Reading the interface of a minibinder for a YbjN domain

The target, from a Thermaceae YbjN domain-containing protein: MDGIGPLSRQRVGEVLQELGLRFLTDADGDFVVLLKENAANSMAMVMVSVQGSEDEILTIQAMVQNAPPLSSGEALGKANEWNATRRWPRAFVKDGHFFLDFHLDLEKGVHKELLKDVVATVLAGVSQFLLWLGGNGEEDTLRAILRRLSGSM

The starting binder, 84 residues long: MSEDDRIEKMKIMMSFLSELFDEAENEELEEIEEKMEKFEPKMEEEFAKYGGIISDRDIKLILMLVYWDLVEELEEEEEEEEEQ

Predicted complex (target, then binder):
């Protein structure tokens, strides 16, 4: 088993720990992470879960708080612009809130490093969305993400 | 749990997180701990309305998320002051 194995909550938890993320587990066994972006004065509650009848679906869902005040039409436009220019996560507006999500069917198993890379990339995408929505330029957003991913001071 | 139920769960949890962060703004850690103890019964009362979506364990999770974040902010402030 050359690092490939089934998706499981245990493996997801190990990935989150290896990424250095603080998380808590809710009553359903989902992992909850808060991502705060002080530059955008916003945050996202992110739930990372294992779904599907065979625990085969990696699911990452985020809800944004303290988004800039936008009319419903403006918010829909922002979500559409994000989806038209980014690969993941998907953005949508529901009940006056921005959400992001990502789902991946891993029925055939997943290499540990791929699982880690996918989770890290999607979480970085949530942070990108917060910064982008807060009015930071694309260049400023990339700089903030690169600092975060480098981990160095 | 359905996708709609999970979205509703996230909305409820975020609403209480936001309320707790607002209540804790500019307060010392000890005052925050007292307020969180008082918030738990209020949250239990409100969460009874959402039976089947939010459990007592989720209530404690929300309180821990807020507490954890506030402690982290205080530790970061102390580290910055020491480096100055």
């Amino acid at each position: 088993m050359d690092g490939i194995g089934p998706l499981s909550r245990q493996r997801v938890g190990e990935v989150l720990q290896e990424l250095g993320l603080r998380f808590l587990t809710d009553a359903d066994g989902d992992f909850v992470v808060l991502l705060k972006e002080n530059a955008a004065n916003s945050m996202a509650m992110v739930m990372v879960s294992v779904q599907g009848s065979e625990d085969e679906i990696l699911t990452i869902q985020a809800m944004v708080q303290n988004a800039p005040p936008l009319s419903s039409g403006e918010a829909l436009g922002k979500a559409n612009e994000w989806n038209a220019t980014r690969r993941w996560p998907r953005a949508f507006v529901k009940d006056g809130h921005f959400f992001l999500d990502f789902h991946l069917d891993l029925e055939k198993g997943v290499h540990k490093e791929l699982l880690k890379d996918v989770v890290a990339t999607v979480l970085a995408g949530v942070s990108q969305f917060l910064l982008w929505l807060g009015g930071n330029g694309e260049e400023d957003t990339l700089r903030a993400i690169l600092r975060r991913l480098s981990g160095s001071m | 749990m359905s996708e709609d139920d999970r979205i509703e769960k996230m909305k409820i949890m975020m609403s209480f997180l936001s309320e707790l962060f607002d209540e804790a703004e500019n307060e010392e850690l000890e005052e925050i701990e007292e307020k969180m103890e008082k918030f738990e019964p209020k949250m239990e009362e409100e969460f009874a309305k959402y039976g089947g979506i939010i459990s007592d364990r989720d209530i404690k999770l929300i309180l821990m998320l807020v507490y954890w974040d506030l402690v982290e902010e205080l530790e970061e402030e102390e580290e910055e002051e020491e480096e100055q």

The site lies mostly on the target's β-strands. Binder helix 1 crosses a nonpolar patch formed by the target's Met45, Met47, Met63 and Phe99, while helix 3 runs along its Arg22 to Ala27 and reaches its Lys36. All structures and outcomes here are computed, not measured: each binding change comes from a model's assessment of the predicted interface. Every mutant is compared with the parent, the best design up to that point.

1. Binder Lys11 lies against the target's Met63 and Phe99 and forms a salt bridge with its Asp95. What does K11E do? Predicted binding is about the same, and the parent stays. Glu11 keeps the packing despite facing a like charge, so the salt bridge seems dispensable.

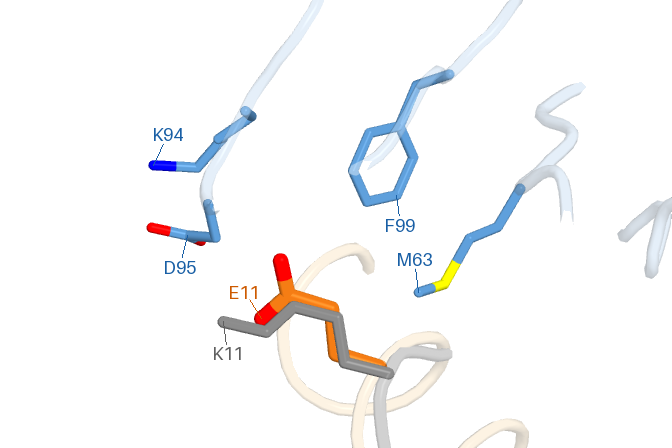
K11E near target Met63, Asp95 and Phe99, with the old side chain gray, the new one orange and target residues blue. Only one of the repeated predictions is pictured each time, with dashes for its possible hydrogen bonds; a bond that most other predictions lack is treated as absent in the text.

2. Binder Ile7 rests on the target's Phe92, Lys94 and Phe99. How does I7L fare? The calculation has no real preference, so Ile7 remains. Leucine reaches the same partners, suggesting that this aromatic patch accepts either branching pattern.

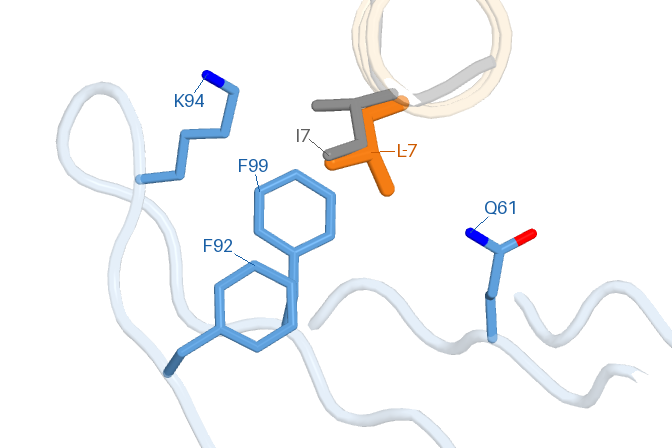
I7L beside target Phe92, Lys94 and Phe99.

3. Binder Met14 contacts the target's Met45, Met63 and Gln65. What follows from M14L? The mutant is predicted to bind worse and is dropped. Leu14 has the same neighbors, but binder Leu17 loses target Met45. Flexible, unbranched methionine probably fits here more easily.

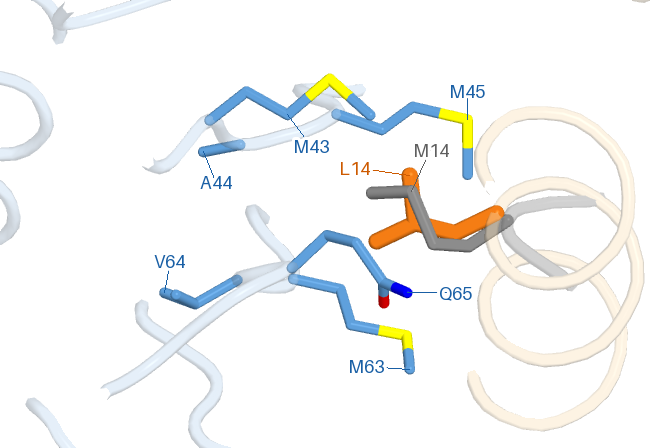
M14L among target Met45, Met63 and Gln65.

4. Binder Asp58 hydrogen-bonds to the target's Ala27 backbone, close to its Asp26, and binder Leu61 covers target Leu24, Thr25, Asp26 and Val32. What if D58K and L61S accompany M14L? The calculation strongly disfavors the trio, and no reliable bound arrangement emerges. The loss exceeds that of M14L alone, implicating the helix 3 changes, perhaps because serine is too small and polar to replace leucine.

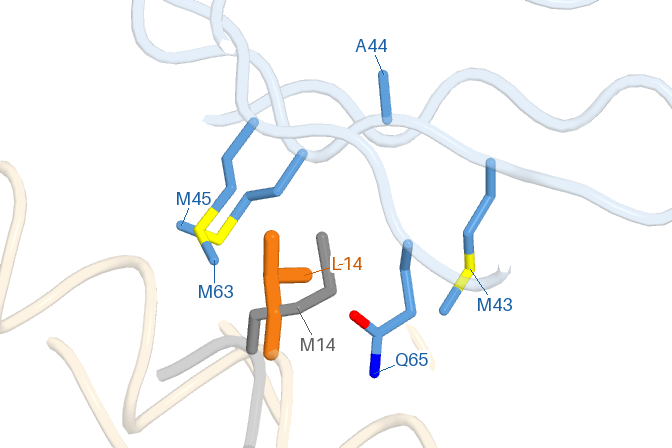
M14L with target Met43, Met45, Met63 and Gln65.

5. Binder Met10 nestles among the target's Met47, Gln61, Ala62 and Met63. How does M10E do together with L61I, at the position covering target Leu24 and Val32? Predicted binding is far worse, and the model cannot place the binder with confidence. Burying a charge among methionines is a likely cost, though isoleucine's shape may also contribute.

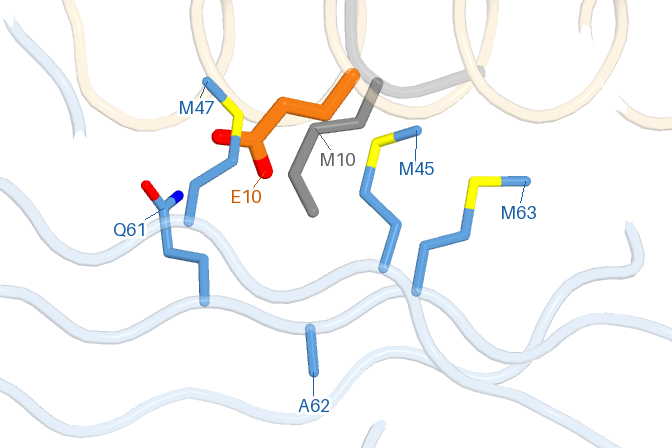
M10E laid onto the parent's pose, near target Met47, Gln61 and Met63.

6. Binder Pro41, in helix 2, has no lasting contact with the target. Does P41E matter? This mutant is predicted to bind better and becomes the parent. Glu41 makes no steady contact either, so the interface offers no explanation. Replacing proline may steady the helix.

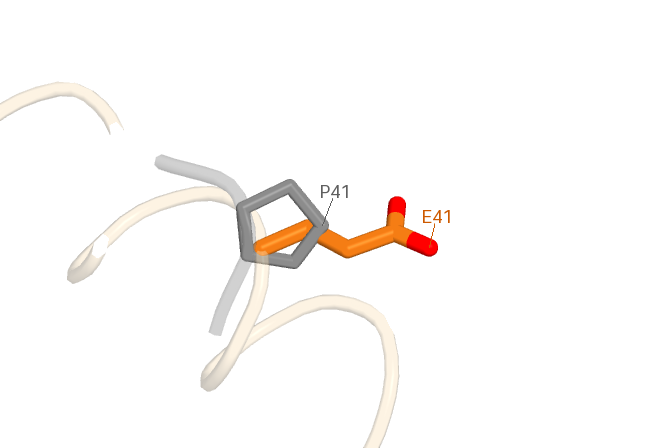
P41E, with no target residue close enough to draw.

7. Binder Lys9 pairs with the target's Asp26 and Asp28, Asp58 bonds to its Ala27 backbone, and Asp69 pairs with its Lys36. What comes of K9R, D58E and D69V together? They are heavily disfavored by the calculation, which finds no convincing docked structure. Arg9 and Glu58 keep their charges, but their extra length may suit the target's acidic loop poorly. No single change can be blamed.

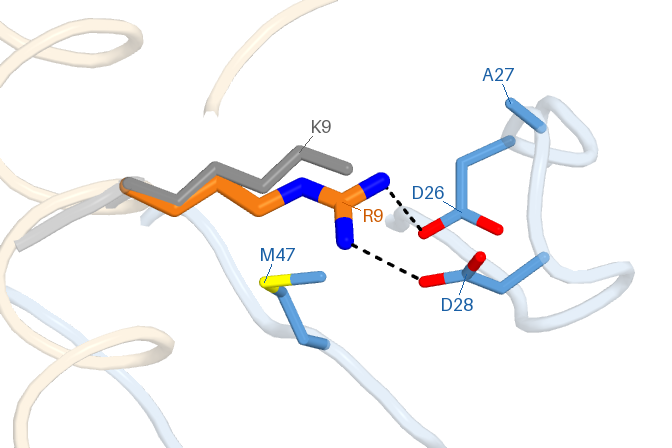
K9R near target Asp26, Asp28 and Met47.

8. Binder Met1 only grazes the target's Asp28 and Gln51. What is the effect of M1R? The calculation favors it, and it is carried forward. Arg1 lies against target Asp28 and forms a salt bridge, plausibly turning a loose chain end into a useful contact.

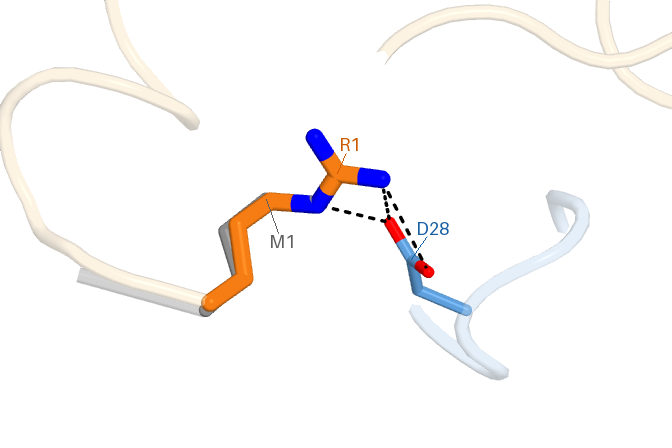
M1R next to target Asp28.

9. Binder Ile7 still sits on the target's Phe92, Lys94 and Phe99. How does I7L behave in this parent? Predicted binding holds level, and the change is not kept. Leucine again makes equivalent contacts.

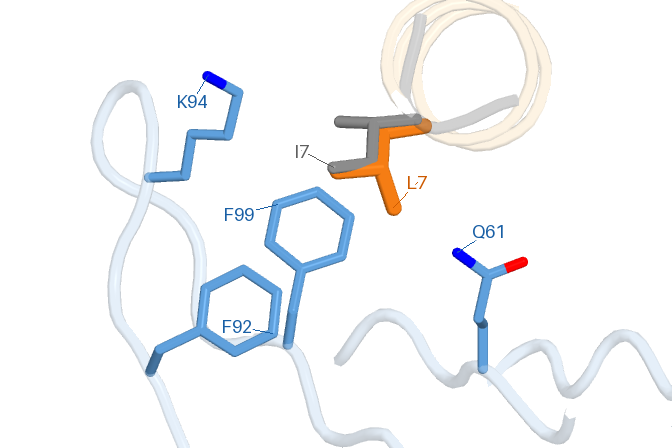
I7L facing target Gln61, Phe92, Lys94 and Phe99.

10. Neither binder Gly52, in a loop, nor Ile62, in helix 3, steadily touches the target. What do G52H and I62V do? The pair is predicted to bind better and gives the new parent. Neither new residue engages the target, so any benefit is presumably indirect, and its source is unresolved.

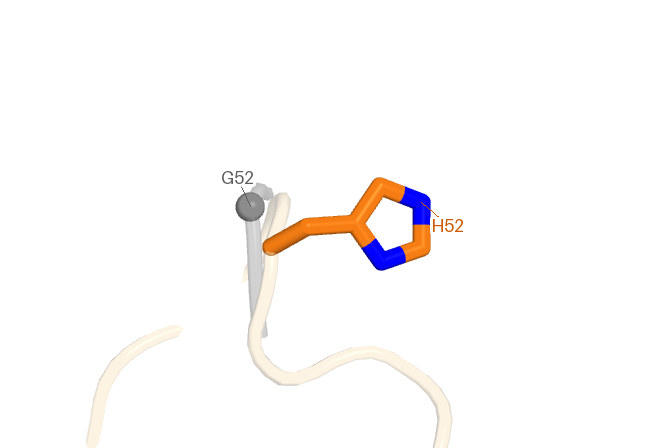
G52H, with no target residue within drawing range.

11. Binder Leu61 contacts the target's Leu24, Asp26 and Val32, and Glu73 pairs with its Lys36. What happens with L61P and E73L? The calculation disfavors this mutant, so the parent stands. Pro61 retains only target Leu24, and Leu73 gives up the salt bridge. Either loss could matter, and proline may also distort helix 3.

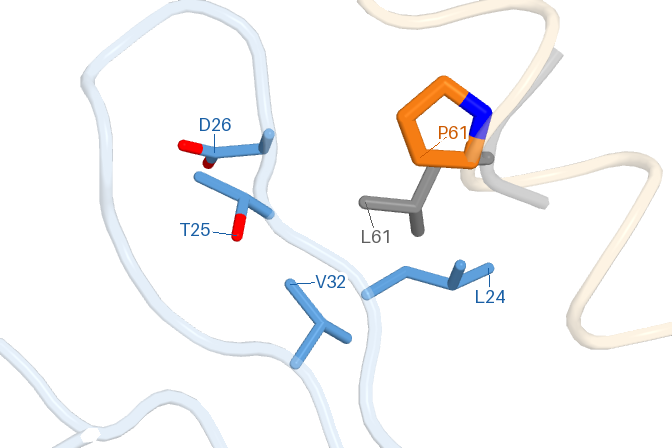
L61P beside target Leu24, Thr25, Asp26 and Val32.

12. Binder Arg1 pairs with the target's Asp28, Arg6 hydrogen-bonds to its Gln51, and Ile7 rests on its aromatic patch. What is the net effect of R1M, R6K and I7L? Predicted binding scarcely moves, and none is adopted. Met1 loses the salt bridge, while Lys6 forms one with target Asp30 and touches target Met47, possibly compensating. Leu7 keeps the same partners.

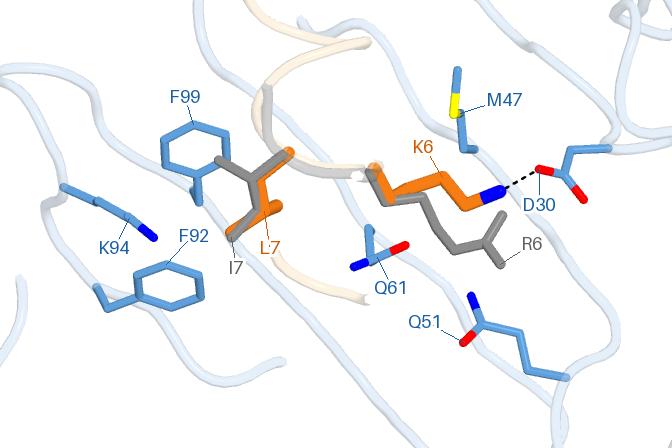
R6K and I7L with target Asp30, Met47, Gln51, Phe92 and Phe99.

13. Binder Asp69 packs and pairs with the target's Lys36. What does D69V do alone? The calculation rates it level with the parent, which stays. Val69 still touches the lysine, and binder Leu65 gains target Leu34. This salt bridge looks optional, which points toward K9R, D58E or the combination as the trouble in mutant 7.

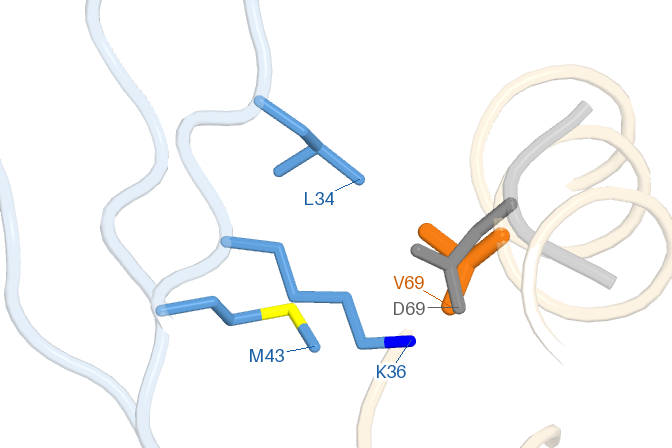
D69V near target Leu34, Lys36 and Met43.

14. With His52 and Val62 in the binder, does I7L alter the fit against the target's Phe92, Lys94 and Phe99? It is neither favored nor disfavored by the calculation, and Ile7 stays. The contacts at this position are preserved, as expected for a similar nonpolar side chain.

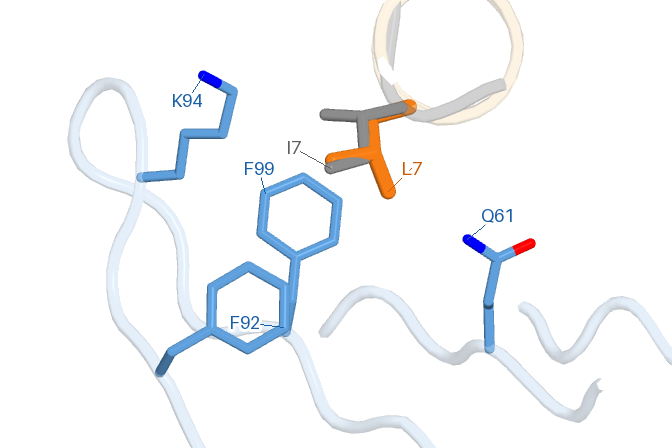
I7L alongside target Phe92, Lys94 and Phe99.

15. Binder Ile7 covers the target's aromatic patch, Met10 sits between its Met47 and Met63, and Glu72 pairs with its Arg22. How do I7R, M10F and E72P fare? This mutant is predicted to bind far worse and is discarded. Arg7 leaves the phenylalanines and Pro72 loses the salt bridge. Phe10 adds target Met45 and Phe99, but its bulk may shift the helix, since binder Arg6 loses its hydrogen bond to target Gln51.

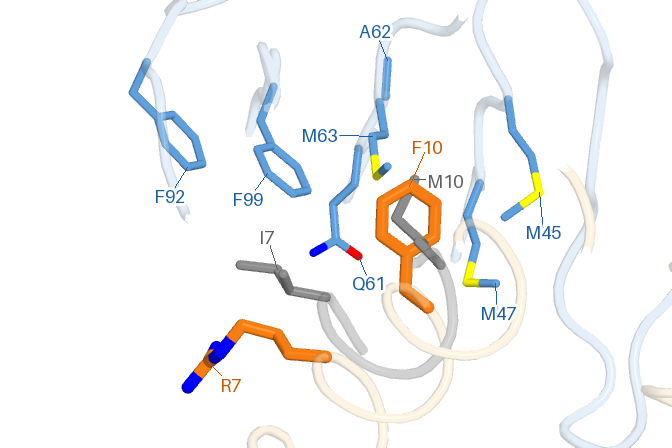
M10F and I7R with target Met47, Gln61, Met63, Phe92 and Phe99.

16. Binder Arg6 bonds to the target's Gln51, Met13 touches its Met45, and Glu73 pairs with its Lys36. What results from R6H, M13F and E73Q? Predicted binding is worse, so the parent remains. His6 bonds to both target Gln51 and Gln61, and Phe13 adds target Asp26, yet Gln73 only brushes Lys36. The lost salt bridge is one candidate cause, shared with mutant 11.

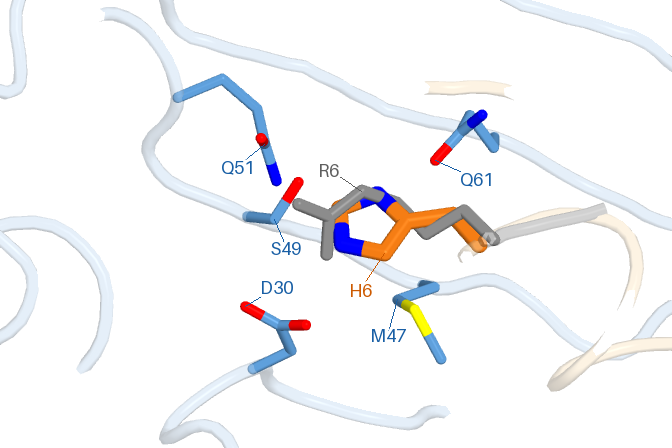
R6H near target Met47, Gln51 and Gln61.

17. Binder Glu3 sits near the target's like-charged Asp101, Ser18 hydrogen-bonds to its Gln65, and Met64 touches its Leu24. What about E3D, S18V and M64Q? The calculation favors the set, and all three are kept. Asp3 lightly touches target Gln61 and His103, Val18 packs against Gln65, and Gln64 keeps Leu24. Reduced repulsion or added packing could explain the gain, but neither is tested alone.

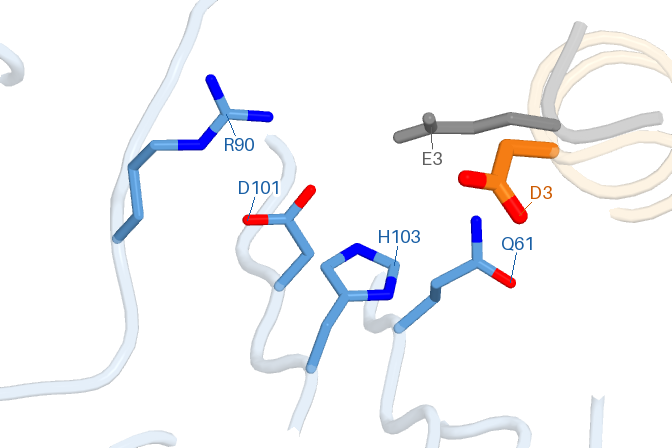
E3D with target Gln61, Arg90, Asp101 and His103.

18. Binder Arg57 hydrogen-bonds to the target's Thr25 backbone and lies on its Asp26 and Ala27. What does R57K do? The mutant is predicted to bind about as well and is not adopted. Lys57 keeps the packing without the hydrogen bond, which therefore seems to add little.

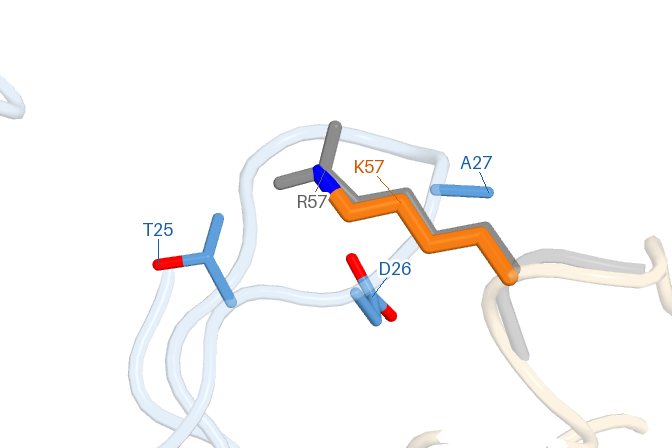
R57K beside target Thr25, Asp26 and Ala27.

19. Binder Met10 lies among the target's Met47, Gln61, Ala62 and Met63, while Leu61 spans its Leu24 to Asp26 and Val32. What follows from M10S and L61K? The calculation strongly disfavors them, and the parent holds. Ser10 bonds to target Gln61 but loses Met47 and Ala62; Lys61 bonds to the target's Thr25 backbone but loses Asp26 and Val32. The new hydrogen bonds apparently cannot repay the lost packing.

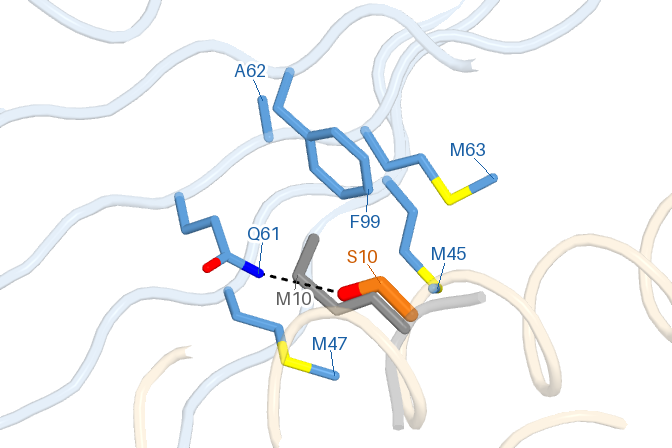
M10S among target Met47, Gln61, Ala62 and Met63.

The best design is mutant 17, which carries M1R, E3D, S18V, P41E, G52H, I62V and M64Q. It is predicted to bind far better than the starting design, with a confidently modelled interface.

Its sequence: RSDDDRIEKMKIMMSFLVELFDEAENEELEEIEEKMEKFEEKMEEEFAKYGHIISDRDIKLVLQLVYWDLVEELEEEEEEEEEQ

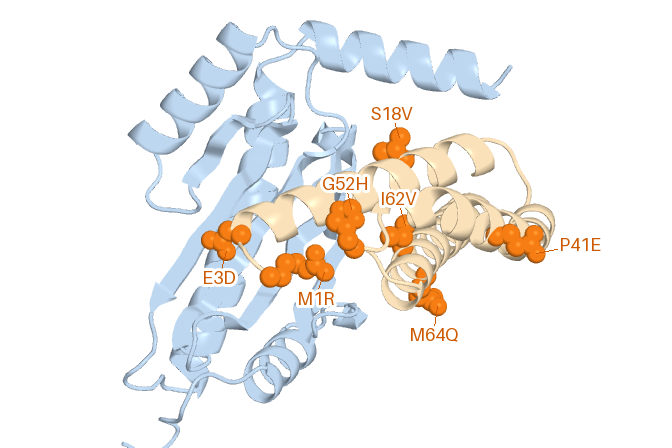
The final complex, with the target pale blue, the binder pale orange and side chains that differ from the start as orange spheres.

The predictions favor a nonpolar core on this target: binder Met10 and Met14 against its methionine patch, isoleucine or leucine at 7 against its phenylalanines, and Leu61 over its Leu24 and Val32. Of these, only positions 7 and 14 are changed alone, but every mutant altering 10 or 61 is disfavored. Binder Phe21, Leu65 and Trp68 extend the packing and are untested.

At the rim, the calculation favors Arg1 beside target Asp28, and more tentatively retaining Lys9 and Asp58 at the acidic loop and Glu73 beside target Lys36. The salt bridges from binder positions 11 and 69 appear optional. Changes away from the interface, such as P41E, can also improve predicted binding. The predictions argue against leucine at 14 and, on the evidence of combined changes, against polar or charged residues in the core, an aromatic ring at 10 and proline in helix 3.